# Nanobody substitutions against a DUF3052 domain-containing protein

Target, a DUF3052 domain-containing protein from Actinomycetes: MSATAGQAQSERSLAERLGFKASQVVQEIGYDDDCDEELRRSIEAVIGGELVDEDYEDVVDVVVLWWRDEDGDLVDGLVEARTSLADGGHIWLLTPKVGREGHVEPSDIGESAPTAGLSQTSSMSAAQDWSGTRLVAPKVRR

Starting nanobody binder, numbered sequentially along its chain: QVQLVESGGGLVQAEGSLRLSCLVSGDIFSKSSLGWYRQAPGKQREFVARIFSGGFTTYADSVRGRFTISKDNSKKTLYLQMGSLQPEDTAVYYCRLRKRGAYWGQGTQVTVSS

The predicted pose of the binder on its target:
């Protein structure tokens, strides 16, 4: 019982630590077989529904963007992730950790986010092999 | 159950054009992220182009402006229009479907002669 209950509680704890809330609409972009299924299940458990995919055409509260260095220009990915984001929403940019195939340097994130009109608010380990960077749209620039 | 079948490869002279096709079996095509990758002899497989389910596209710098990725949801077919081909574009080209897992085709050979 403890292993099953512990895994379910741990998955909820992962998504809760990343700030997911019940009833949020969460879009997933860049899903692939290298993604962390435990984190995905944790998010779905907290929000009480499935992640919506890249062709969802309404506003979302959070975007989870899985991005590897070989996926293209990070600015392009961030602009796409921002497109459906509601006011007050945020992006969790998930990138492979240092030493992993497809690792994205923190300095590249730091340069790309402002270009996409985003500010970094926090960074943490999102899963065993994935770093998470939380990005928000800043106030209107003058 | 999902199968990806590439076609349209072949031998072409430099500055020529080819159009690659990837037919996807199954109902997941229209909601999937799709891409083209290539592997030249002695090199690692590299990204060429990606189309998101909503139509947004990205390209490797080496092909930007020369290649165009597109799809036809009714035919469940992903395309790569390749123009201004050069010998360094010689490779096996693979289509990839990314949705709840990665699916790869078996590849189609493109050979560009000088």
């Amino acid at each position: 019982m403890s292993a099953t209950a512990g895994q379910a509680q741990s998955e909820r704890s992962l998504a809760e630590r990343l700030g997911f809330k019940a009833s949020q609409v969460v879009q997933e972009i860049g899903y692939d077989d290298d993604c962390d299924e435990e984190l995905r299940r944790s998010i779905e458990a907290v929000i009480g529904g499935e992640l919506v995919d890249e062709d969802y055409e309404d506003v979302v509260d959070v975007v989870v963007l899985w991005w590897r260095d070989e996926d293209g220009d990070l600015v392009d990915g961030l602009v796409e992730a921002r497109t459906s984001l509601a006011d007050g929403g945020h992006i969790w940019l998930l990138t492979p950790k240092v030493g992993r195939e497809g690792h994205v340097e923190p300095s590249d994130i730091g340069e790309s986010a402002p270009t996409a009109g985003l500010s970094q608010t926090s960074s943490m380990s999102a899963a065993q092999d994935w770093s998470g960077t939380r990005l928000v749209a800043p106030k209107v620039r003058r | 159950q999902v199968q990806l079948v590439e076609s349209g490869g072949g031998l072409v002279q430099a500055e020529g054009s080819l159009r690659l096709s990837c037919l996807v079996s199954g109902d997941i095509f229209s909601k999937s992220s799709l891409g083209w990758y290539r592997q030249a002899p002695g090199k690692q497989r590299e990204f060429v182009a990606r189309i998101f389910s909503g139509g947004f596209t990205t390209y490797a710098d080496s092909v930007r402006g020369r290649f165009t990725i597109s799809k036809d949801n009714s035919k469940k077919t992903l395309y790569l229009q390749m123009g201004s081909l050069q010998p360094e574009d010689t490779a096996v080209y693979y289509c990839r479907l990314r949705k709840r897992g990665a699916y790869w085709g078996q590849g189609t050979q493109v050979t560009v002669s000088s």

All structures here, and every gain or loss reported, are computed estimates rather than measurements.

## Mutant 1

Binder Arg98 in CDR3 forms salt bridges with target Asp32 and Asp71, while binder Lys31 and Gly101 make only glancing contact. What follows from changing lysine 31 to arginine, arginine 98 to lysine and glycine 101 to arginine?

Result: The mutant ranks worse than the start, with no reliable pose. Keeping a positive charge at 98 does not protect this combination.

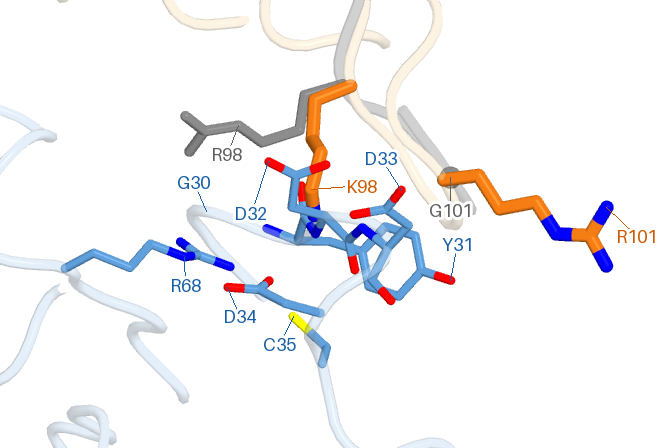
Arginine 98 to lysine and glycine 101 to arginine near target Asp32, Asp33 and Arg68, with old side chains gray, new ones orange and the target blue. Only one of the repeated predictions is pictured each time, with dashes for its possible hydrogen bonds; the text counts only contacts that most of the models share.

## Mutant 2

Binder Gly54 in CDR2 grazes target Glu54 and Asp55, and binder Ala102 grazes target Asp33. How do glycine 54 to glutamine, arginine 98 to tyrosine and alanine 102 to serine fare?

Result: The predicted effect is negative, and placement is uncertain. Tyrosine cannot form Arg98's salt bridges, which may contribute.

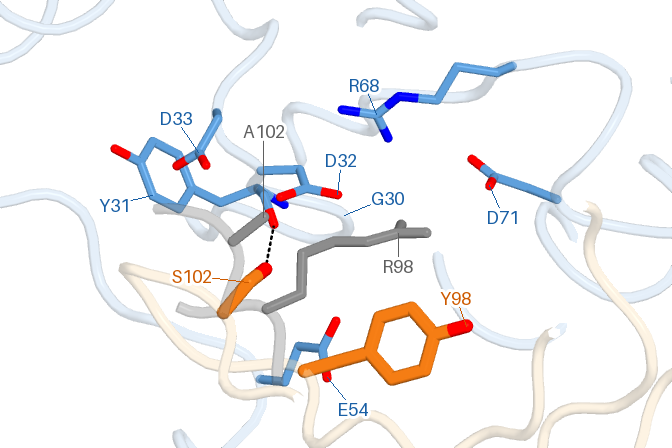
Arginine 98 to tyrosine and alanine 102 to serine near target Asp32, Asp33 and Asp71.

## Mutant 3

Binder Gly54 and Gly101 lie at the edge of target Glu54 and Asp33, respectively. What about glycine 54 to lysine with glycine 101 to tyrosine?

Result: The modelled interaction gets weaker, without a dependable pose. Either loop may need glycine's small size or flexibility.

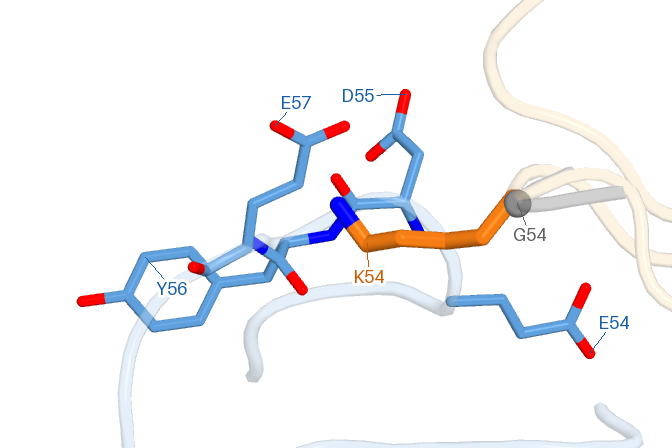
Glycine 54 to lysine near target Glu54 and Asp55.

## Mutant 4

Binder Phe52 rests against target Glu54, and binder Lys99 brushes target Tyr31. What happens with phenylalanine 52 to isoleucine, lysine 99 to arginine and alanine 102 to serine?

Result: This mutant ranks worse and has no convincing placement. Losing the broad aromatic ring is one possible cause.

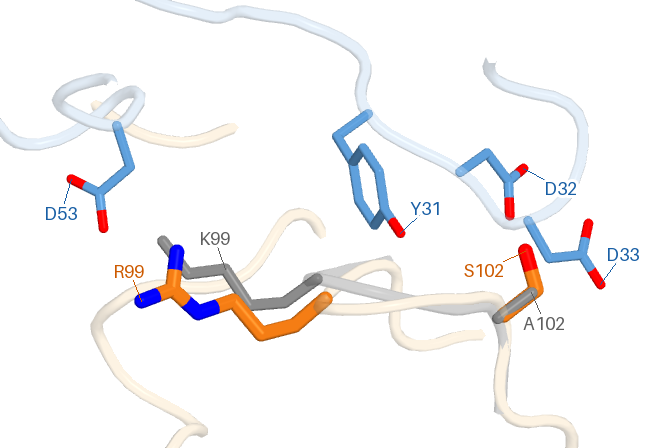
Lysine 99 to arginine and alanine 102 to serine near target Tyr31, Asp32 and Asp33.

## Mutant 5

Binder Ala102 in CDR3 scarcely reaches target Asp33. What does alanine 102 to glycine do alone?

Result: The predicted effect is positive, making this the best design so far. Gly102 has no lasting target contact, but binder Arg64 gains a salt bridge to target Asp73, and binder Arg100 a backbone hydrogen bond to target Asp33. A more flexible loop may settle more easily.

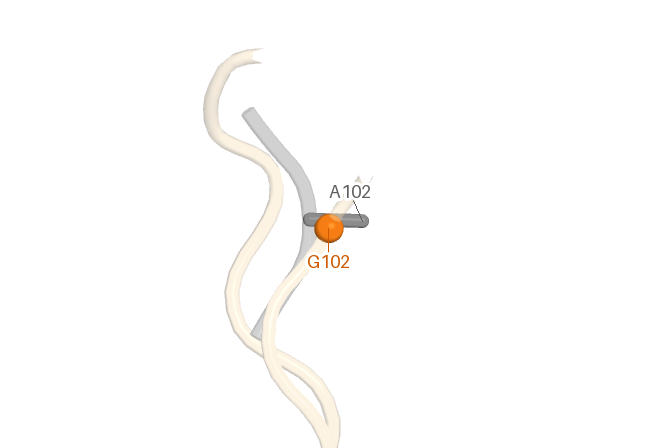
Alanine 102 to glycine, with no target residue near enough to draw.

## Mutant 6

Binder Gly55 in CDR2 lightly touches target Glu54. How does glycine 55 to asparagine compare with mutant 5?

Result: It ranks worse, with an uncertain pose. So faint an original contact does not explain the loss.

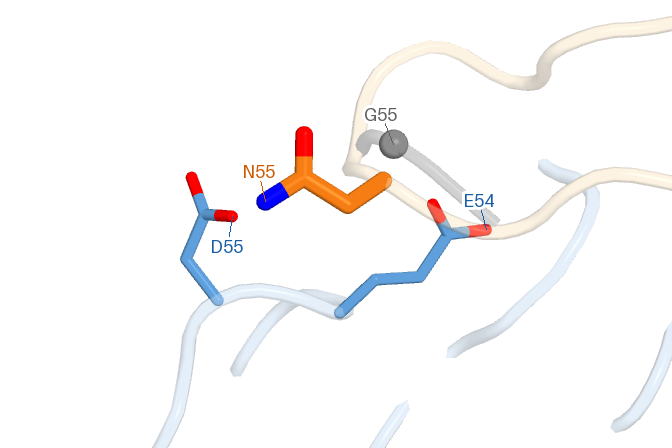
Glycine 55 to asparagine near target Glu54 and Asp55.

## Mutant 7

In CDR2, binder Phe56 lies against target Gly77 and Glu80, while binder Thr58 contacts target Trp67 and hydrogen-bonds to the Asp71 backbone. What comes of phenylalanine 56 to leucine with threonine 58 to lysine?

Result: The modelled interaction gets much weaker, and no reliable pose emerges. Losing the ring, the hydroxyl or both could be responsible.

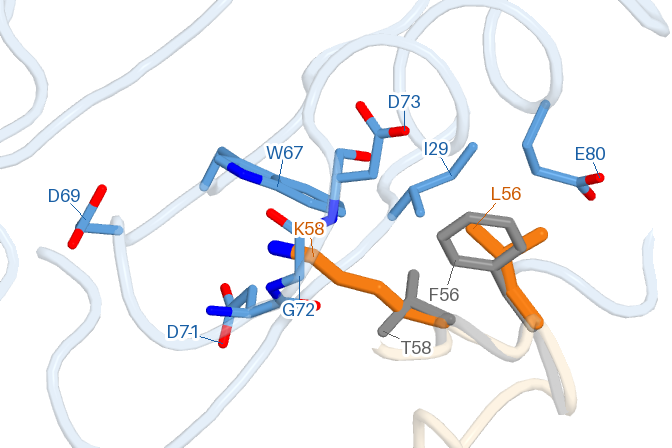
Phenylalanine 56 to leucine and threonine 58 to lysine near target Trp67, Asp71 and Glu80.

## Mutant 8

Binder Ser53 grazes target Tyr31 and Glu54, and binder Lys99 contacts target Asp33. Binder Arg98 pairs with target Asp32, Glu70 and Asp71 but sits near the like-charged Arg68. What about serine 53 to alanine, arginine 98 to glycine and lysine 99 to tyrosine?

Result: The mutant ranks far better and becomes the best design so far. Ala53 and Gly98 hardly touch the target. Tyr99 lies against target Asp32, Asp34, Arg68, Glu70 and Asp71, hydrogen-bonding to Asp71 and, through its backbone, Asp33. Binder Tyr37 and Arg50 engage target Glu70, though binder Arg64 loses its salt bridge. Glycine plausibly makes room for a neutral ring that suits this mixed-charge site, but no substitution is isolated.

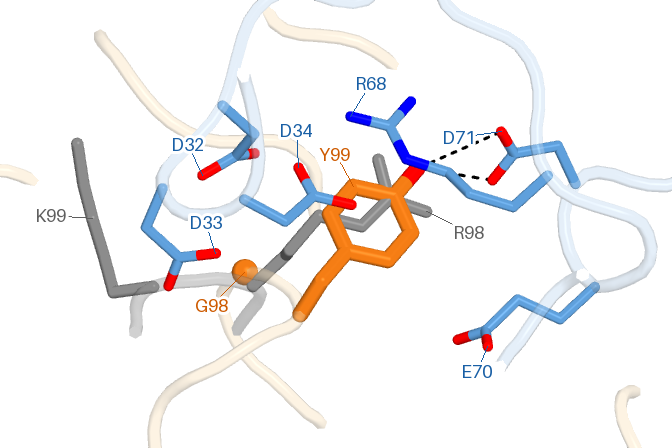
Lysine 99 to tyrosine and arginine 98 to glycine near target Asp32, Arg68, Glu70 and Asp71.

## Mutant 9

Binder Gly54 now makes a backbone hydrogen bond to target Glu54. What is the effect of glycine 54 to proline?

Result: The predicted effect is strongly negative. Proline touches target Glu54 without that bond, and binder Tyr37 and Arg50 lose their links to target Glu70. The position probably needs glycine's backbone freedom, consistent with mutants 2 and 3.

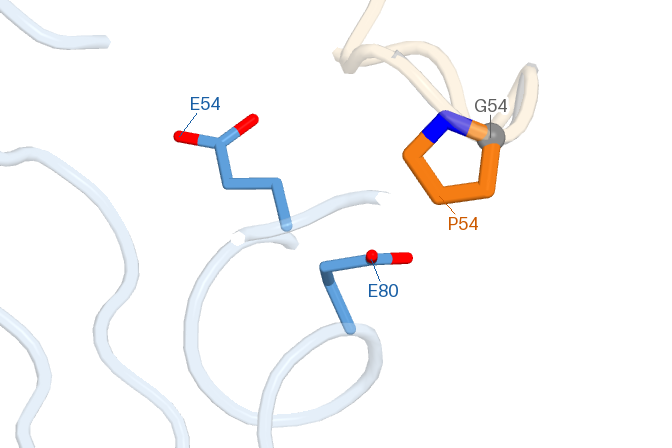
Glycine 54 to proline near target Glu54 and Glu80.

## Mutant 10

Binder Tyr99 sits among target Asp32, Asp34, Arg68, Glu70 and Asp71. How does tyrosine 99 to histidine fare?

Result: It ranks far worse than mutant 8. Histidine keeps most local contacts and adds hydrogen bonding to target Asp32, but binder Phe47 and Phe52 lose touch with target Gly72 and Trp67, respectively. The smaller ring may seat the whole binder differently.

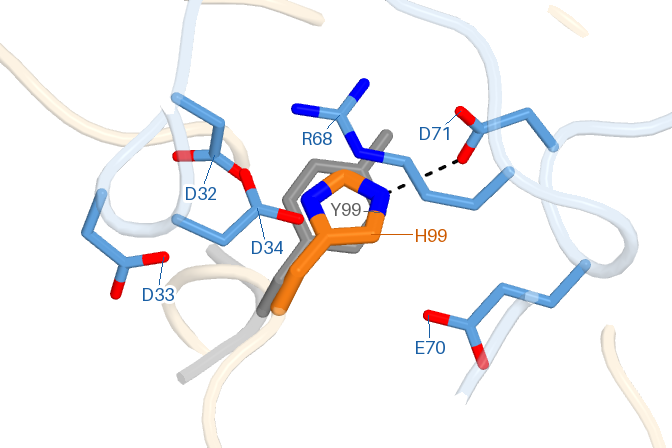
Tyrosine 99 to histidine near target Asp32, Arg68 and Asp71.

## Mutant 11

Binder Ala53 grazes target Glu54, binder Phe56 covers target Trp67, Asp76, Gly77 and Glu80, and the binder's Gly101 backbone bonds to target Asp33. What follows from alanine 53 to arginine, phenylalanine 56 to isoleucine and glycine 101 to serine?

Result: The modelled interaction gets weaker. Arg53 reaches target Tyr31 and Ser101 adds hydrogen bonding to target Asp33, but Ile56 shifts toward target Ile29 and Glu54, retaining only Glu80. Giving up that packing may outweigh the gains.

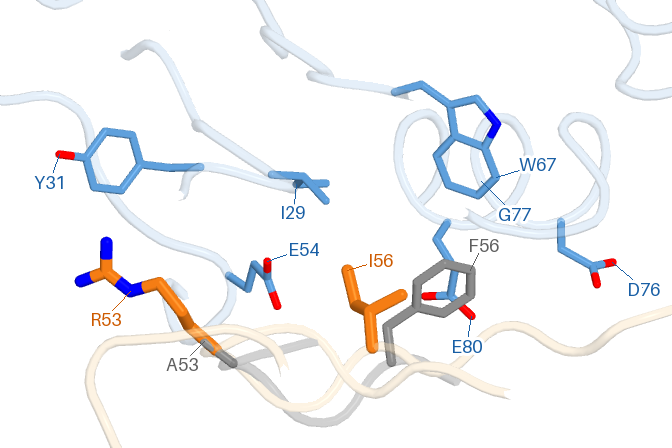
Phenylalanine 56 to isoleucine and alanine 53 to arginine near target Ile29, Tyr31, Trp67 and Glu80.

## Mutant 12

Binder Thr58 hydrogen-bonds to the target's Asp71 backbone, binder Arg96 pairs with target Glu70, and binder Arg100 bonds to target Asp33 and Asp34. What about threonine 58 to valine, arginine 96 to lysine and arginine 100 to leucine?

Result: The predicted effect is strongly negative. Val58 contacts target Trp67 and Asp71 without a hydrogen bond, Lys96 holds no steady contact, and Leu100 loses the bond to target Asp34. Shedding these polar links together probably explains the drop.

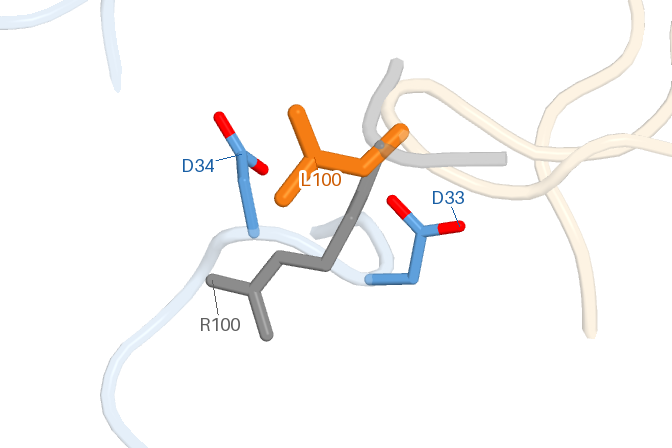
Arginine 100 to leucine near target Asp33 and Asp34.

## Mutant 13

Binder Ser32 and Gly98 brush target Asp32, beside the site Tyr99 fills. What happens with serine 32 to alanine, glycine 98 to arginine and tyrosine 99 to histidine?

Result: The mutant ranks far worse and cannot be placed reliably. Histidine already carried a large penalty alone, so it likely contributes.

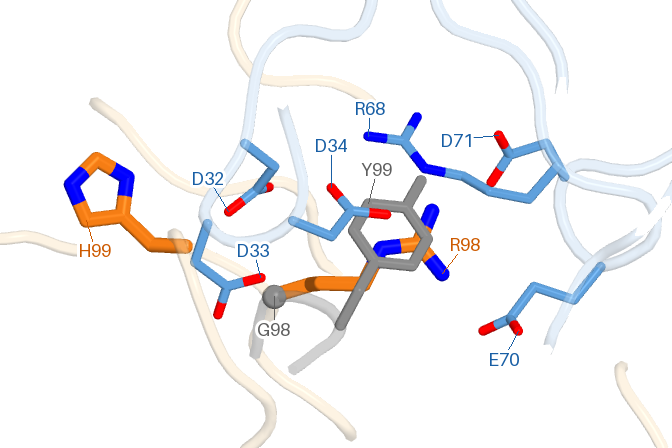
Tyrosine 99 to histidine and glycine 98 to arginine near target Asp32, Arg68 and Asp71.

## Mutant 14

With Ser32 unchanged, how do glycine 98 to arginine and tyrosine 99 to histidine fare at that same site?

Result: Again the modelled interaction is much weaker than in mutant 8, with no dependable pose. Histidine alone retained a pose, suggesting that Arg98 adds crowding or repulsion from target Arg68.

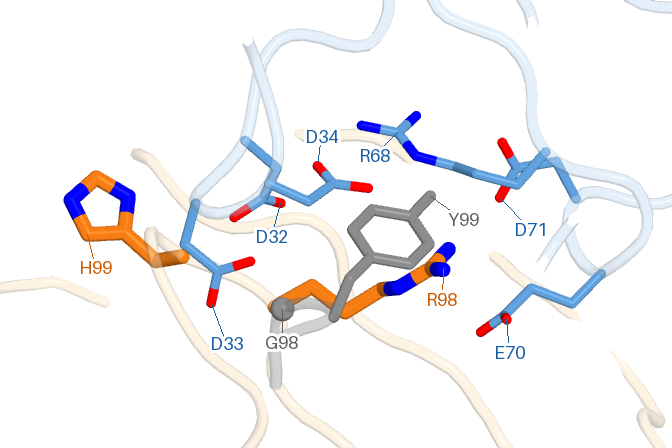
Tyrosine 99 to histidine and glycine 98 to arginine near target Asp33, Arg68 and Glu70.

## Mutant 15

Binder Thr58 hydrogen-bonds to the target's Asp71 backbone. What does threonine 58 to tyrosine do?

Result: It ranks far worse, with uncertain placement. Tyrosine carries its hydroxyl much farther out, so the site probably needs a short polar side chain, consistent with the lysine and valine mutants.

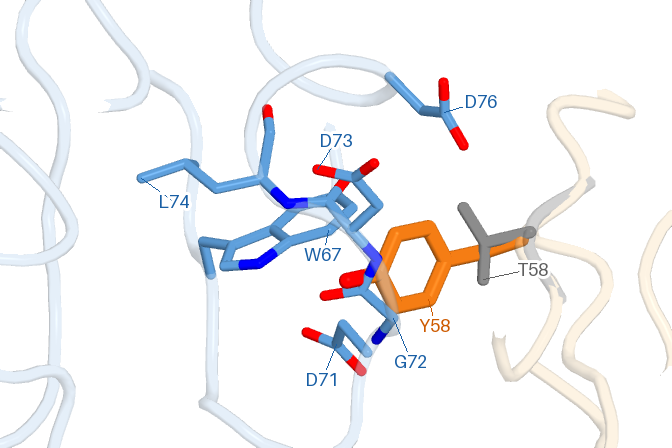
Threonine 58 to tyrosine near target Trp67, Asp71 and Gly72.

## Mutant 16

In CDR1, binder Ser32 grazes target Asp32, and binder Ser33 hydrogen-bonds to it. What comes of serine 32 to arginine with serine 33 to isoleucine?

Result: The modelled interaction gets stronger, and this replaces mutant 8 as the best design so far. Arg32 forms salt bridges with target Asp32 and Asp33. Ile33 contacts target Gly30 and Asp32, keeping the backbone bond. Complementary charge and fuller packing may both help on this acidic loop.

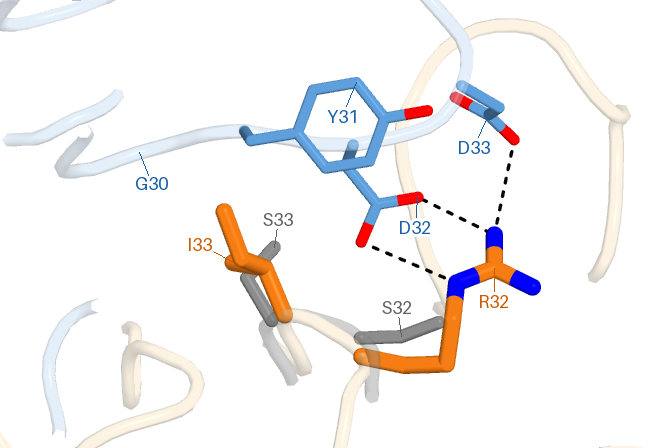
Serine 33 to isoleucine and serine 32 to arginine near target Gly30, Asp32 and Asp33.

## Mutant 17

Binder Arg50 pairs with target Glu70 and Asp71, binder Phe56 spans target Trp67 and the helix around Gly77, and binder Thr58 bonds to target Asp71. What about arginine 50 to methionine, phenylalanine 56 to tryptophan and threonine 58 to arginine?

Result: The predicted effect is strongly negative, leaving no convincing pose. Lost charge at 50 and added bulk at 56 and 58 are all plausible causes.

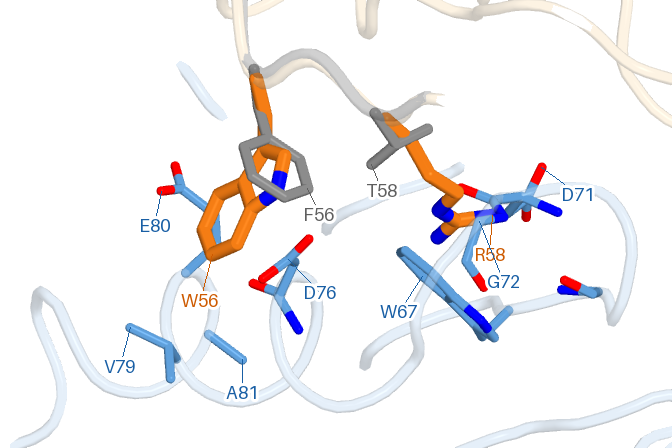
Phenylalanine 56 to tryptophan and threonine 58 to arginine near target Trp67, Asp71 and Glu80.

## Mutant 18

Binder Arg32 pairs with target Asp32 and Asp33, while binder Tyr99 lies between target Arg68 and its acidic neighbours. How do arginine 32 to alanine and tyrosine 99 to arginine fare?

Result: The mutant ranks far worse than mutant 16. Ala32 makes no lasting contact. Arg99 forms salt bridges with target Asp32, Asp34 and Asp71 but sits close to Arg68. Repulsion there, and the loss of Arg32's pairing, may outweigh the new bridges.

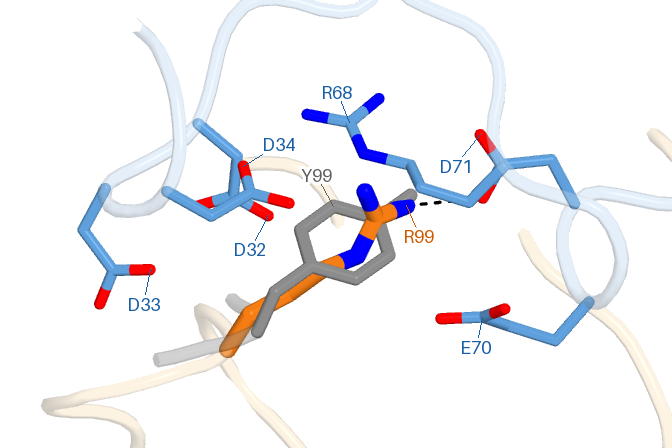
Tyrosine 99 to arginine near target Asp32, Asp34, Arg68 and Asp71.

## The overall best design

Mutant 16, which carries forward the substitutions of mutants 5 and 8, ranks far better than the start and has a confidently predicted interface.

Its sequence: QVQLVESGGGLVQAEGSLRLSCLVSGDIFSKRILGWYRQAPGKQREFVARIFAGGFTTYADSVRGRFTISKDNSKKTLYLQMGSLQPEDTAVYYCRLGYRGGYWGQGTQVTVSS

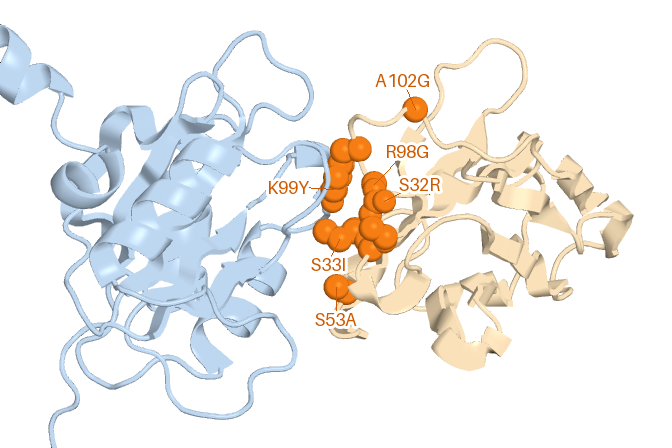
The final complex, with the target pale blue, the binder pale orange and side chains that differ from the start as orange spheres.

## What this target wants from a binder

The predictions favor arginines facing the target's acidic residues: binder Arg32 and Arg100 at the Asp32–Asp34 loop, and Arg50 and Arg96 at Glu70. Beside target Arg68, they prefer neutral tyrosine at binder position 99, with glycine at 98.

Binder Phe47, Phe52 and Phe56 supply aromatic packing around target Trp67, Asp71 and Gly77, and Ile33 covers target Gly30. The predictions also favor a short hydroxyl side chain at binder position 58 and glycines at 54, 55 and 102.

They disfavor bulk at 58, proline at 54, histidine at 99 and, more tentatively, positive charge near target Arg68. Many preferences rest on combined substitutions, and added hydrogen bonds or salt bridges do not guarantee a stronger predicted interaction.